# Mutating an antibody Fv against a CCAAT-binding factor domain

The target was a bilaterian CCAAT-binding factor domain-containing protein, possibly a single domain of it. The site was a largely helical surface with adjoining loops. All structures and binding effects described here were computed, and none was measured.

Target: MVKFNTAVQALMLLFQVMDSQQTVSDRYYVALYRKLLDPGLSQCSKQGMFLNLLYKSLKVDVVARRVKAFVKRLLQVSCEQGPTFACGALFLVSEVMKSKPGLKLLLQDNEKLSAGGRLVQFLGHCRQM

Starting Fv: VH: EVQLVESGGGLVQPGGSLRLSCAASGFTFNDDDDHWVRQAPGKGLEWVGWIIPESGKTDYADSVKGRFTISADTSKNTAYLQMNSLRAEDTAVYYCAREEKGLDYWGQGTLVTVSS VL: DIQMTQSPSSLSASVGDRVTITCRASQDIIDYLAWYQQKPGKAPKLLIYSADDLESGVPSRFSGSGSGTDFTLTISSLQPEDFATYYCQQDFSSNVTFGQGTKVEIK

Computed backbone of the complex, before any changes:
């Protein structure tokens, strides 16, 4: 909780330093991915700060296959979170897709499941908020 | 059906240059990576580099950086590997491969021999 | 660069045996690991991606496991057509790297 928020703030600082030097490392992305999987995310009062960090980090990542994997895991994690996080995650994905069209194939692969299942309900909740 | 066909391999002297082509059919180049991977005779696989065809972004293995250049012509659905300052250790079968989940699609390979 | 180390470099086994090949990454790659099979004179074939996801059309006797730095490919009951060289590969980093390969020979 406090430890989760402190770790995110440290990653934000680290990202800004590395991005300014155009040297954002693989180890940074490992740390970021592990925070996405951290149980503290569900209890974090500043999930928006974390989503914003994800957005900035994925936009500058030159490794497109890594971005696809992050997006896939983000959507999986979002199924386990509340509606506010889930809406933020969908907005994040839509913004990243503007510069990385290959991500549309990932969403198309899930369309059959989403048409009859959880993603359709999820999008409905997002529109109500 | 997805197909990748390499061409342009052959015999070349050390210090020479050669350009390989990878013609793709059954899909359109997009933001997915196209890779070049080589295999010296009797040896393992060595990644050479990738390109994102739409943006032109690339990266290379240290062993070829500065000597090899990957490019793509999306209108011809073709990727290229320009090899300069060739050395004997560049002798290999060169594959192009398309990434979706991993390197899902591979060409048959084209042999490059660097010898006096 | 992230180094990928496979073990063993070669092995001999009989049809029906359970075969295990390991792959170690020099740093944490989460689950960004793929396994390939290559037969002599042929291009490699993707078997497993994301450490444990089986590619379409690959027999279920193949399975992958692991995360972080230590990964395993298992063939639960070796068949004559499984004679090949197997490679692991990380694609977490911008610079992709392969393991040195494991040659599986059938007695």
């Amino acid at each position: 909780m406090v430890k989760f928020n402190t770790a995110v703030q440290a990653l934000m600082l680290l990202f800004q330093v590395m991005d300014s030097q155009q040297t954002v490392s693989d180890r940074y992305y490992v740390a970021l991915y592990r925070k996405l999987l951290d149980p503290g995310l569900s209890q974090c009062s500043k999930q928006g700060m974390f989503l914003n960090l994800l957005y900035k980090s994925l936009k500058v990542d030159v490794v497109a296959r890594r971005v696809k994997a992050f997006v896939k895991r983000l959507l999986q994690v979002s199924c386990e979170q509340g509606p506010t996080f889930a809406c933020g995650a969908l907005f994040l994905v839509s913004e990243v897709m503007k510069s990385k069209p290959g991500l549309k194939l990932l969403l198309q692969d899930n369309e059959k499941l989403s048409a009859g299942g959880r993603l359709v309900q999820f999008l409905g909740h997002c529109r109500q908020m | 059906e997805v197909q990748l066909v390499e061409s342009g391999g052959g015999l070349v002297q050390p210090g020479g240059s050669l350009r390989l082509s990878c013609a793709a059919s059954g899909f359109t180049f997009n933001d997915d990576d196209d890779h070049w991977v080589r295999q010296a005779p009797g040896k393992g696989l060595e990644w050479v580099g990738w390109i994102i065809p739409e943006s032109g972004k690339t990266d290379y293995a240290d062993s070829v950086k500065g000597r090899f250049t990957i490019s793509a012509d999306t209108s011809k659905n073709t990727a290229y590997l320009q090899m300069n300052s060739l050395r004997a250790e560049d002798t290999a079968v060169y594959y192009c491969a398309r990434e979706e989940k991993g390197l899902d699609y591979w060409g048959q390979g084209t042999l490059v021999t660097v010898s006096s | 660069d992230i180094q990928m180390t496979q073990s063993p470099s070669s092995l001999s086994a009989s049809v029906g045996d359970r075969v295990t090949i390991t792959c170690r990454a020099s740093q944490d790659i989460i689950d960004y690991l793929a396994w390939y099979q290559q037969k002599p004179g042929k291009a490699p074939k993707l078997l497993i991606y994301s450490a444990d996801d089986l590619e379409s059309g690959v027999p279920s006797r193949f399975s992958g496991s692991g995360s972080g730095t230590d990964f395993t490919l298992t063939i639960s009951s070796l068949q004559p057509e499984d004679f090949a060289t197997y490679y692991c590969q990380q694609d977490f980093s911008s610079n992709v790297t392969f393991g040195q390969g494991t040659k599986v020979e059938i007695k």

H: and L: mark the binder's heavy and light chains, each numbered sequentially, and unprefixed residues belong to the target. Each trial was compared with the baseline, the best design up to that point. The starting Fv could not be placed reliably on the target.

## Trial 1: L:I30->W

L:I30->W, in CDR-L1, was predicted to bind more weakly. Neither design had a dependable pose, so contacts could not explain the cost of the bulkier side chain.

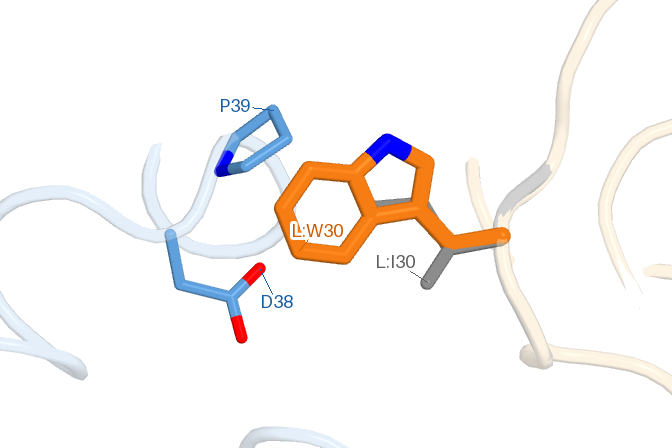
L:I30->W near D38 and P39, with the old binder laid onto the new pose, the old side chain gray, the new one orange and target residues blue. Dashes in these pictures mark polar contacts in a single prediction; some don't hold up in repeat predictions, and the text doesn't count them.

## Trial 2: H:I52->Y

H:I52->Y, in CDR-H2, was expected to enhance affinity. The Fv now had a defined pose, with the tyrosine against A64. A broad ring may have covered this small side chain better than isoleucine could. The mutation entered the baseline.

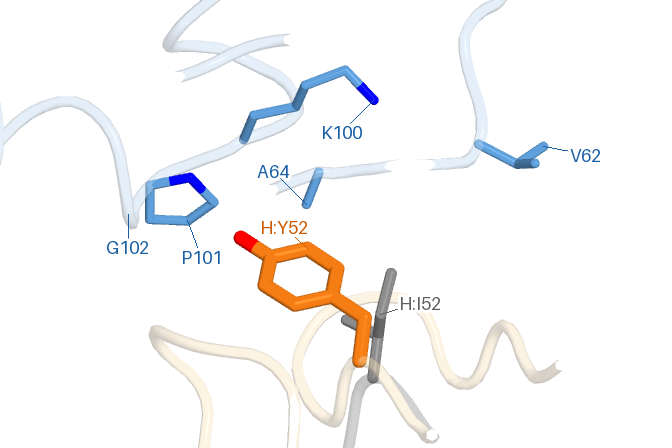
H:I52->Y with A64, P101 and G102.

## Trial 3: L:F92->L

L:F92->L, in CDR-L3, was predicted to bind far worse. The phenylalanine had lain against D26, Y29, V30 and R66, and its backbone had hydrogen-bonded to R66. With leucine the pose became uncertain, suggesting that this particular baseline depended on the ring's wide coverage.

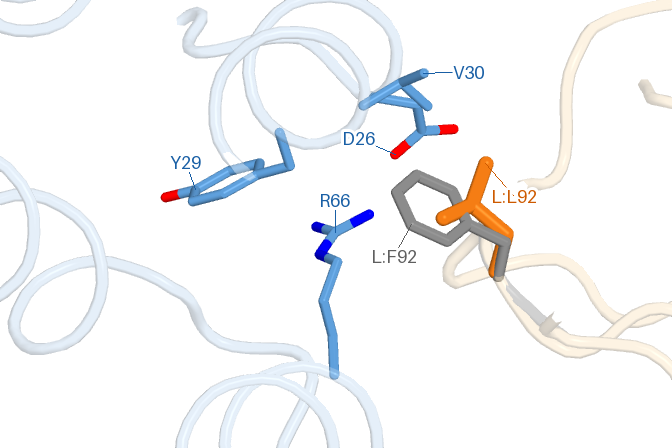
L:F92->L with D26, Y29, V30 and R66.

## Trial 4: L:I30->A

L:I30->A was computed to be strongly unfavorable. The isoleucine had rested on Y33 and R34, whereas the alanine variant had no reliable placement. Since tryptophan had also fared worse, a medium-sized hydrophobic side chain seemed to fit best.

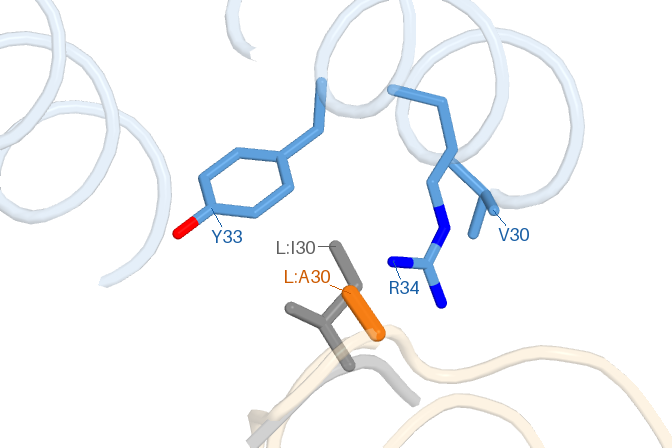
L:I30->A with V30, Y33 and R34.

## Trial 5: L:Y32->F

L:Y32->F, in CDR-L1, was predicted to bind much more tightly. Both rings contacted Y33 and A69, so the contacts alone did not explain the gain. Removing the hydroxyl may have avoided burying a polar group against a nonpolar patch. The mutation was carried forward.

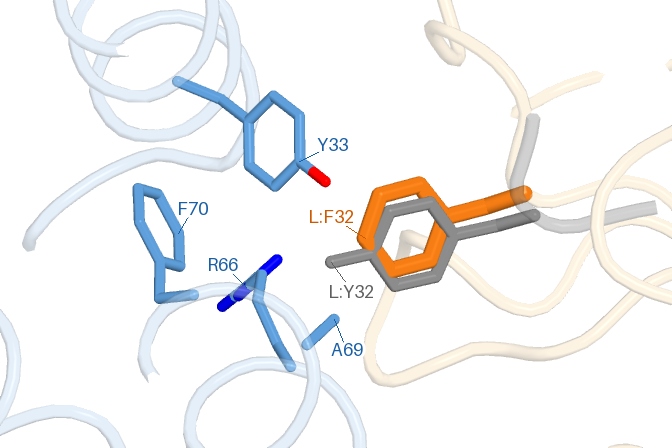
L:Y32->F with Y33, R66, A69 and F70.

## Trial 6: H:Y52->F

H:Y52->F left predicted affinity about the same. Phenylalanine preserved the A64 contact and also reached G102, suggesting that the ring mattered more than the hydroxyl. The baseline kept tyrosine.

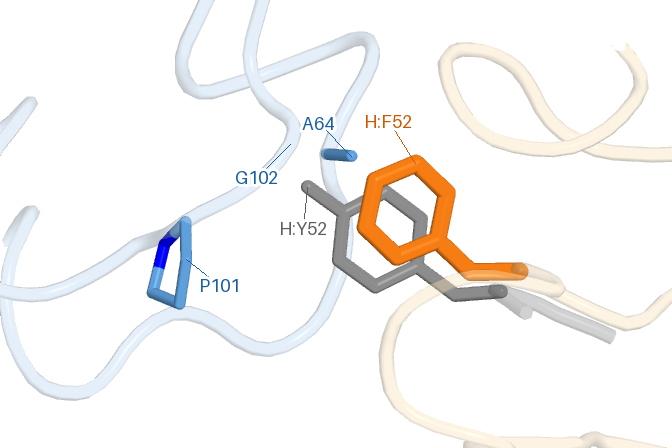
H:Y52->F with A64, P101 and G102.

## Trial 7: L:F92->R

L:F92->R was expected to reduce affinity sharply. The phenylalanine's contacts with D26, Y29, V30 and R66 gave way to an unresolved pose. A positive charge was probably ill suited to a position beside nonpolar V30 and positively charged R66.

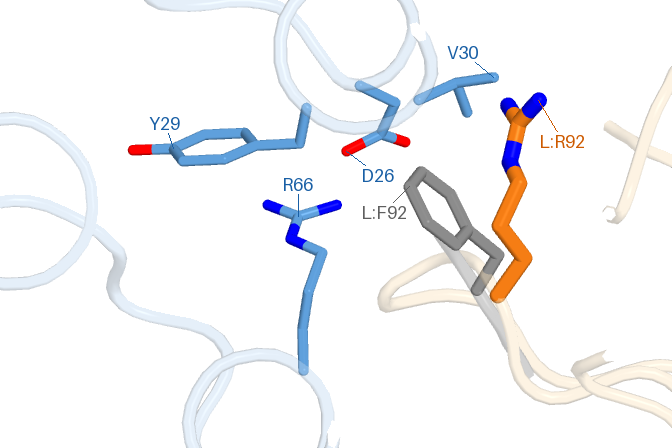
L:F92->R with D26, Y29, V30 and R66.

## Trial 8: H:E54->A

H:E54->A, in CDR-H2, was predicted to bind better. Glutamate had only grazed P101, whereas alanine settled against it, and L:Q27 gained a hydrogen bond to R27. A methyl group plausibly matched the nonpolar proline ring better than a carboxylate did. This design became the baseline.

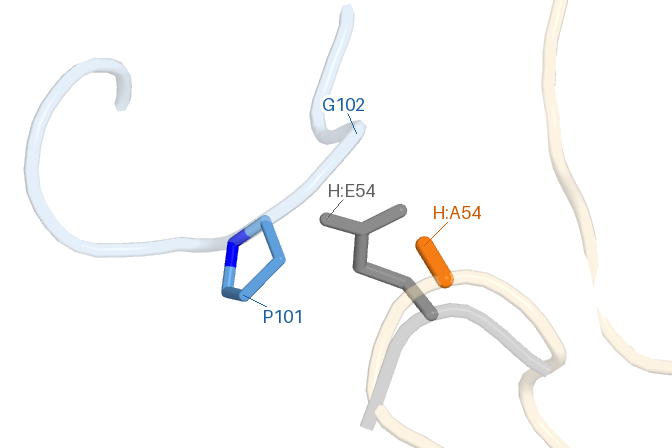
H:E54->A with P101 and G102.

## Trial 9: L:S94->N

L:S94->N, in CDR-L3, was far inferior by the score. Serine had lightly brushed D26, V63 and R65. Asparagine pressed against V63, but the hydrogen bonds from L:Q27 to R27 and from L:S93 to D26 disappeared. The larger side chain may have nudged the loop out of position.

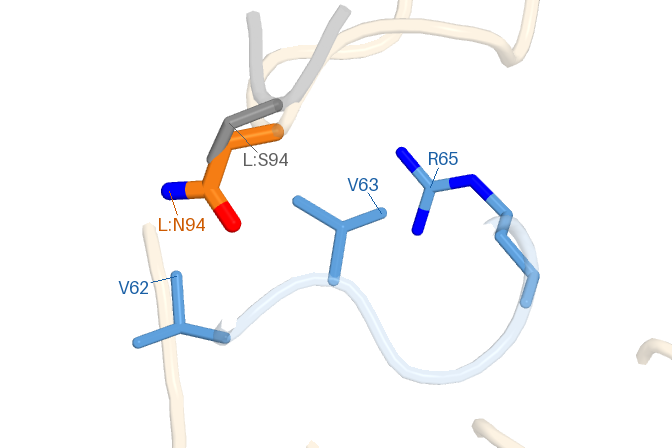
L:S94->N with V62, V63 and R65.

## Trial 10: H:D32->L and L:F32->I

Together, H:D32->L in CDR-H1 and L:F32->I were predicted to bind much more weakly. The leucine contacted G102 in place of the aspartate's salt bridge with K68, while the isoleucine kept A69 but exchanged Y33 for R66.

The pose shifted, separating H:Y52 from A64, L:Q27 from R27 and L:I30 from R34. A new backbone hydrogen bond between H:E100 and K68 and a salt bridge between L:D53 and K72 evidently did not compensate. Neither mutation could be blamed individually.

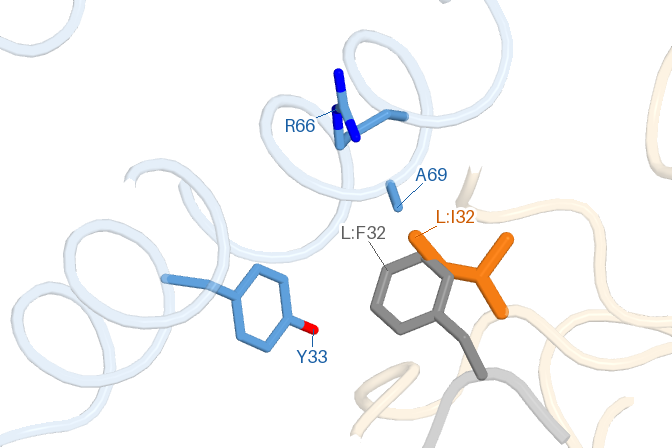
L:F32->I with Y33, R66 and A69.

## Trial 11: H:S55->P and H:E99->D

Pairing H:S55->P in CDR-H2 with H:E99->D in CDR-H3 was computed to be roughly neutral. Proline gave up the serine's marginal contact with P101, and the shorter aspartate only skimmed R65, where glutamate had formed a salt bridge. L:S94 gained a backbone hydrogen bond to R65, while L:Q27 lost its bond to R27. The salt bridge thus appeared dispensable in this combination, which was not retained.

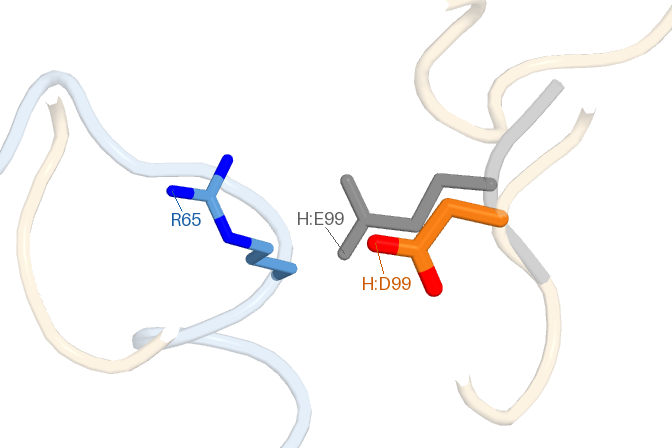
H:E99->D with R65.

## Trial 12: L:D28->Y

L:D28->Y, in CDR-L1, was predicted to bind worse. Tyrosine contacted V30 and R34 but could not reproduce the aspartate's salt bridge with R34. Although H:E100 reached L106, L:Q27 lost R27, L:I30 lost R34 and L:F32 lost Y33. Both the missing charge and the added bulk may have unsettled the loop.

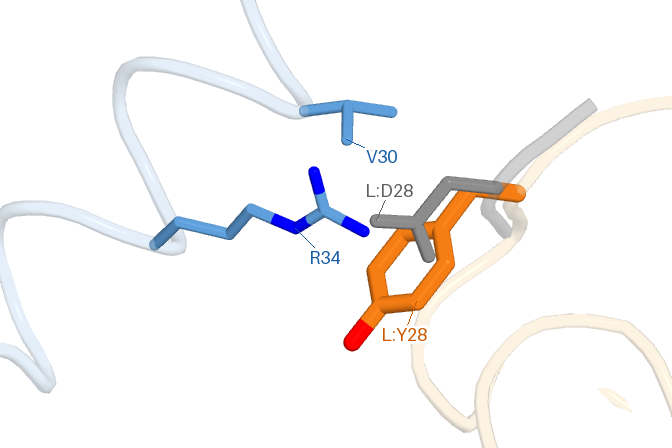
L:D28->Y with V30 and R34.

## Trial 13: H:D31->P

H:D31->P, in CDR-H1, made little difference to predicted binding. Aspartate had been only loosely in contact with K68 and G102, and proline had no persistent target partner, consistent with a peripheral position. The baseline stayed unchanged.

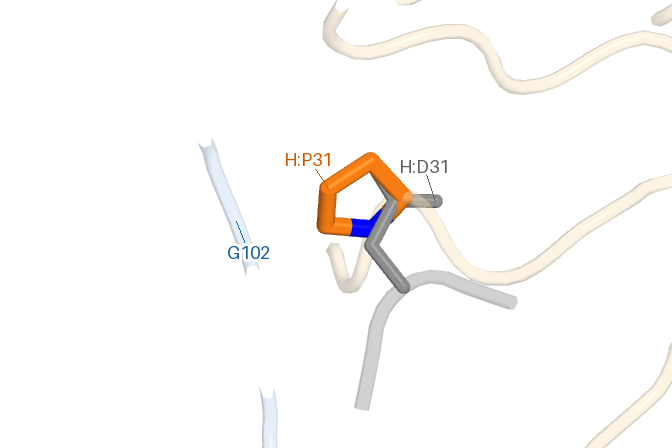
H:D31->P with G102.

## Trial 14: H:D33->E and H:E99->Y

Combining H:D33->E in CDR-H1 with H:E99->Y was computed to be favorable. The longer glutamate kept the aspartate's salt bridge with R65 and also lay along that side chain. Tyrosine maintained close contact with R65 while giving up the salt bridge from H:E99. L:S94 gained a backbone hydrogen bond to R65, and L:D91 lost its packing there.

One acid and one ring may have complemented the arginine better than two acids, although the separate contributions were unknown. Both mutations entered the baseline.

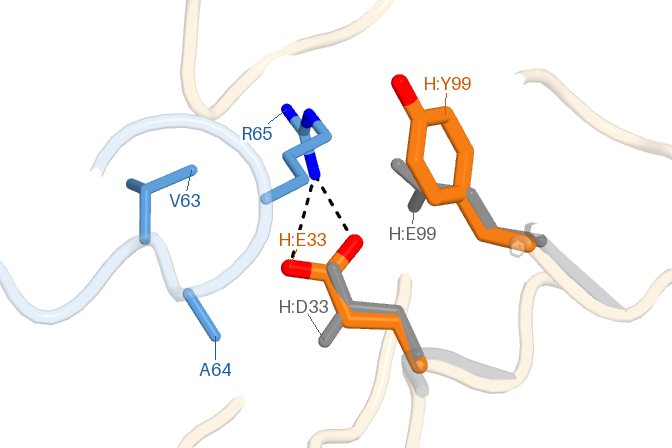
H:D33->E and H:E99->Y with V63, A64 and R65.

## Trial 15: L:S94->G

With L:S94->G, expected affinity was essentially unchanged. The backbone hydrogen bond to R65 was replaced by glancing contacts with D26, V63, R65 and R66, and H:Y52 lost a hydrogen bond to the G102 backbone. Given the asparagine result, small size seemed more important than the hydroxyl. Serine was kept.

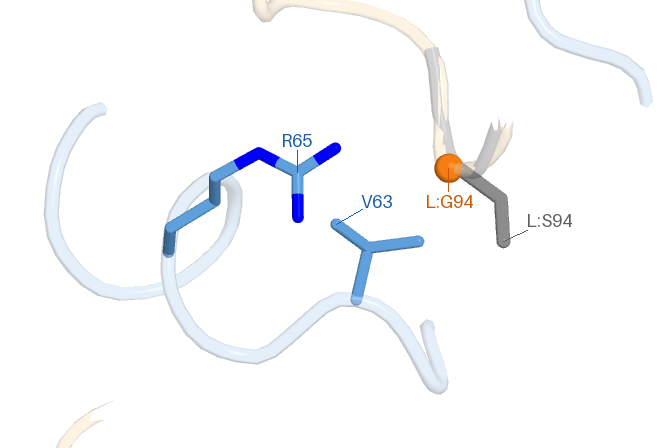
L:S94->G with V63 and R65.

## Trial 16: L:F92->L

Repeated on the current baseline, L:F92->L was predicted to bind about equally well. Leucine retained V30 and the backbone hydrogen bond to R66 but lost the ring's other packing. The hydrogen bonds from H:Y52 to G102 and from L:S93 to D26 also disappeared. The mutations accepted since trial 3 may have stabilized the pose enough to tolerate these losses. Phenylalanine remained.

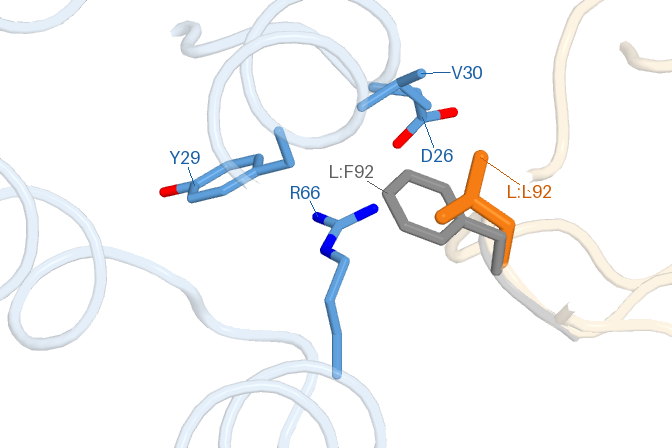
L:F92->L with D26, Y29, V30 and R66.

## The final design

The best design came from trial 14 and carried H:D33->E, H:I52->Y, H:E54->A, H:E99->Y and L:Y32->F. It was predicted to bind far better than the starting Fv, with a confidently modelled interface.

Final Fv: VH: EVQLVESGGGLVQPGGSLRLSCAASGFTFNDDEDHWVRQAPGKGLEWVGWIYPASGKTDYADSVKGRFTISADTSKNTAYLQMNSLRAEDTAVYYCARYEKGLDYWGQGTLVTVSS VL: DIQMTQSPSSLSASVGDRVTITCRASQDIIDFLAWYQQKPGKAPKLLIYSADDLESGVPSRFSGSGSGTDFTLTISSLQPEDFATYYCQQDFSSNVTFGQGTKVEIK

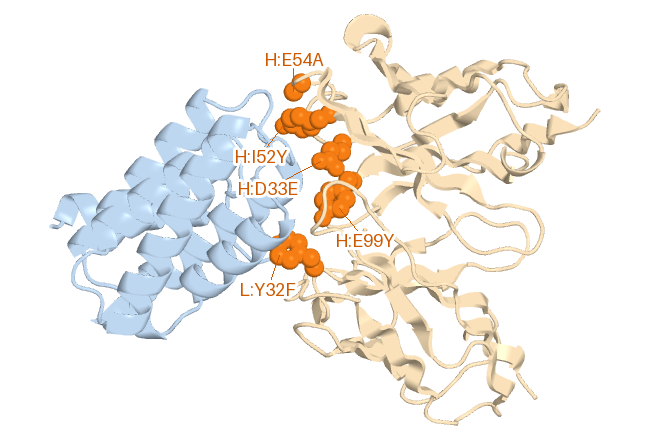
The whole final complex, with the target pale blue, the binder pale orange and side chains that differ from the start as orange spheres.

## What the predictions favored

The predictions favored hydrophobic light-chain residues over the target's helices: medium-sized L:I30 against V30, Y33 and R34, phenylalanine at L:32 against Y33 and A69, and L:F92 between Y29, V30 and R66. Leucine sufficed at L:92 only in the improved background. On the heavy chain, they favored an aromatic ring at H:52 against A64 and a small nonpolar residue at H:54 against P101.

Acids met the site's basic residues, pairing L:D28 with R34, H:D32 with K68, H:E33 with R65 and L:D31, which was never varied, with R73. R65 was further enclosed by H:Y99 and backbone hydrogen bonds involving L:D91, L:S93 and L:S94.

The predictions argued against tyrosine at L:28 or L:32, very small or bulky residues at L:30, arginine at L:92, asparagine in place of a small residue at L:94, and removing the H:32 acid and the L:32 ring together.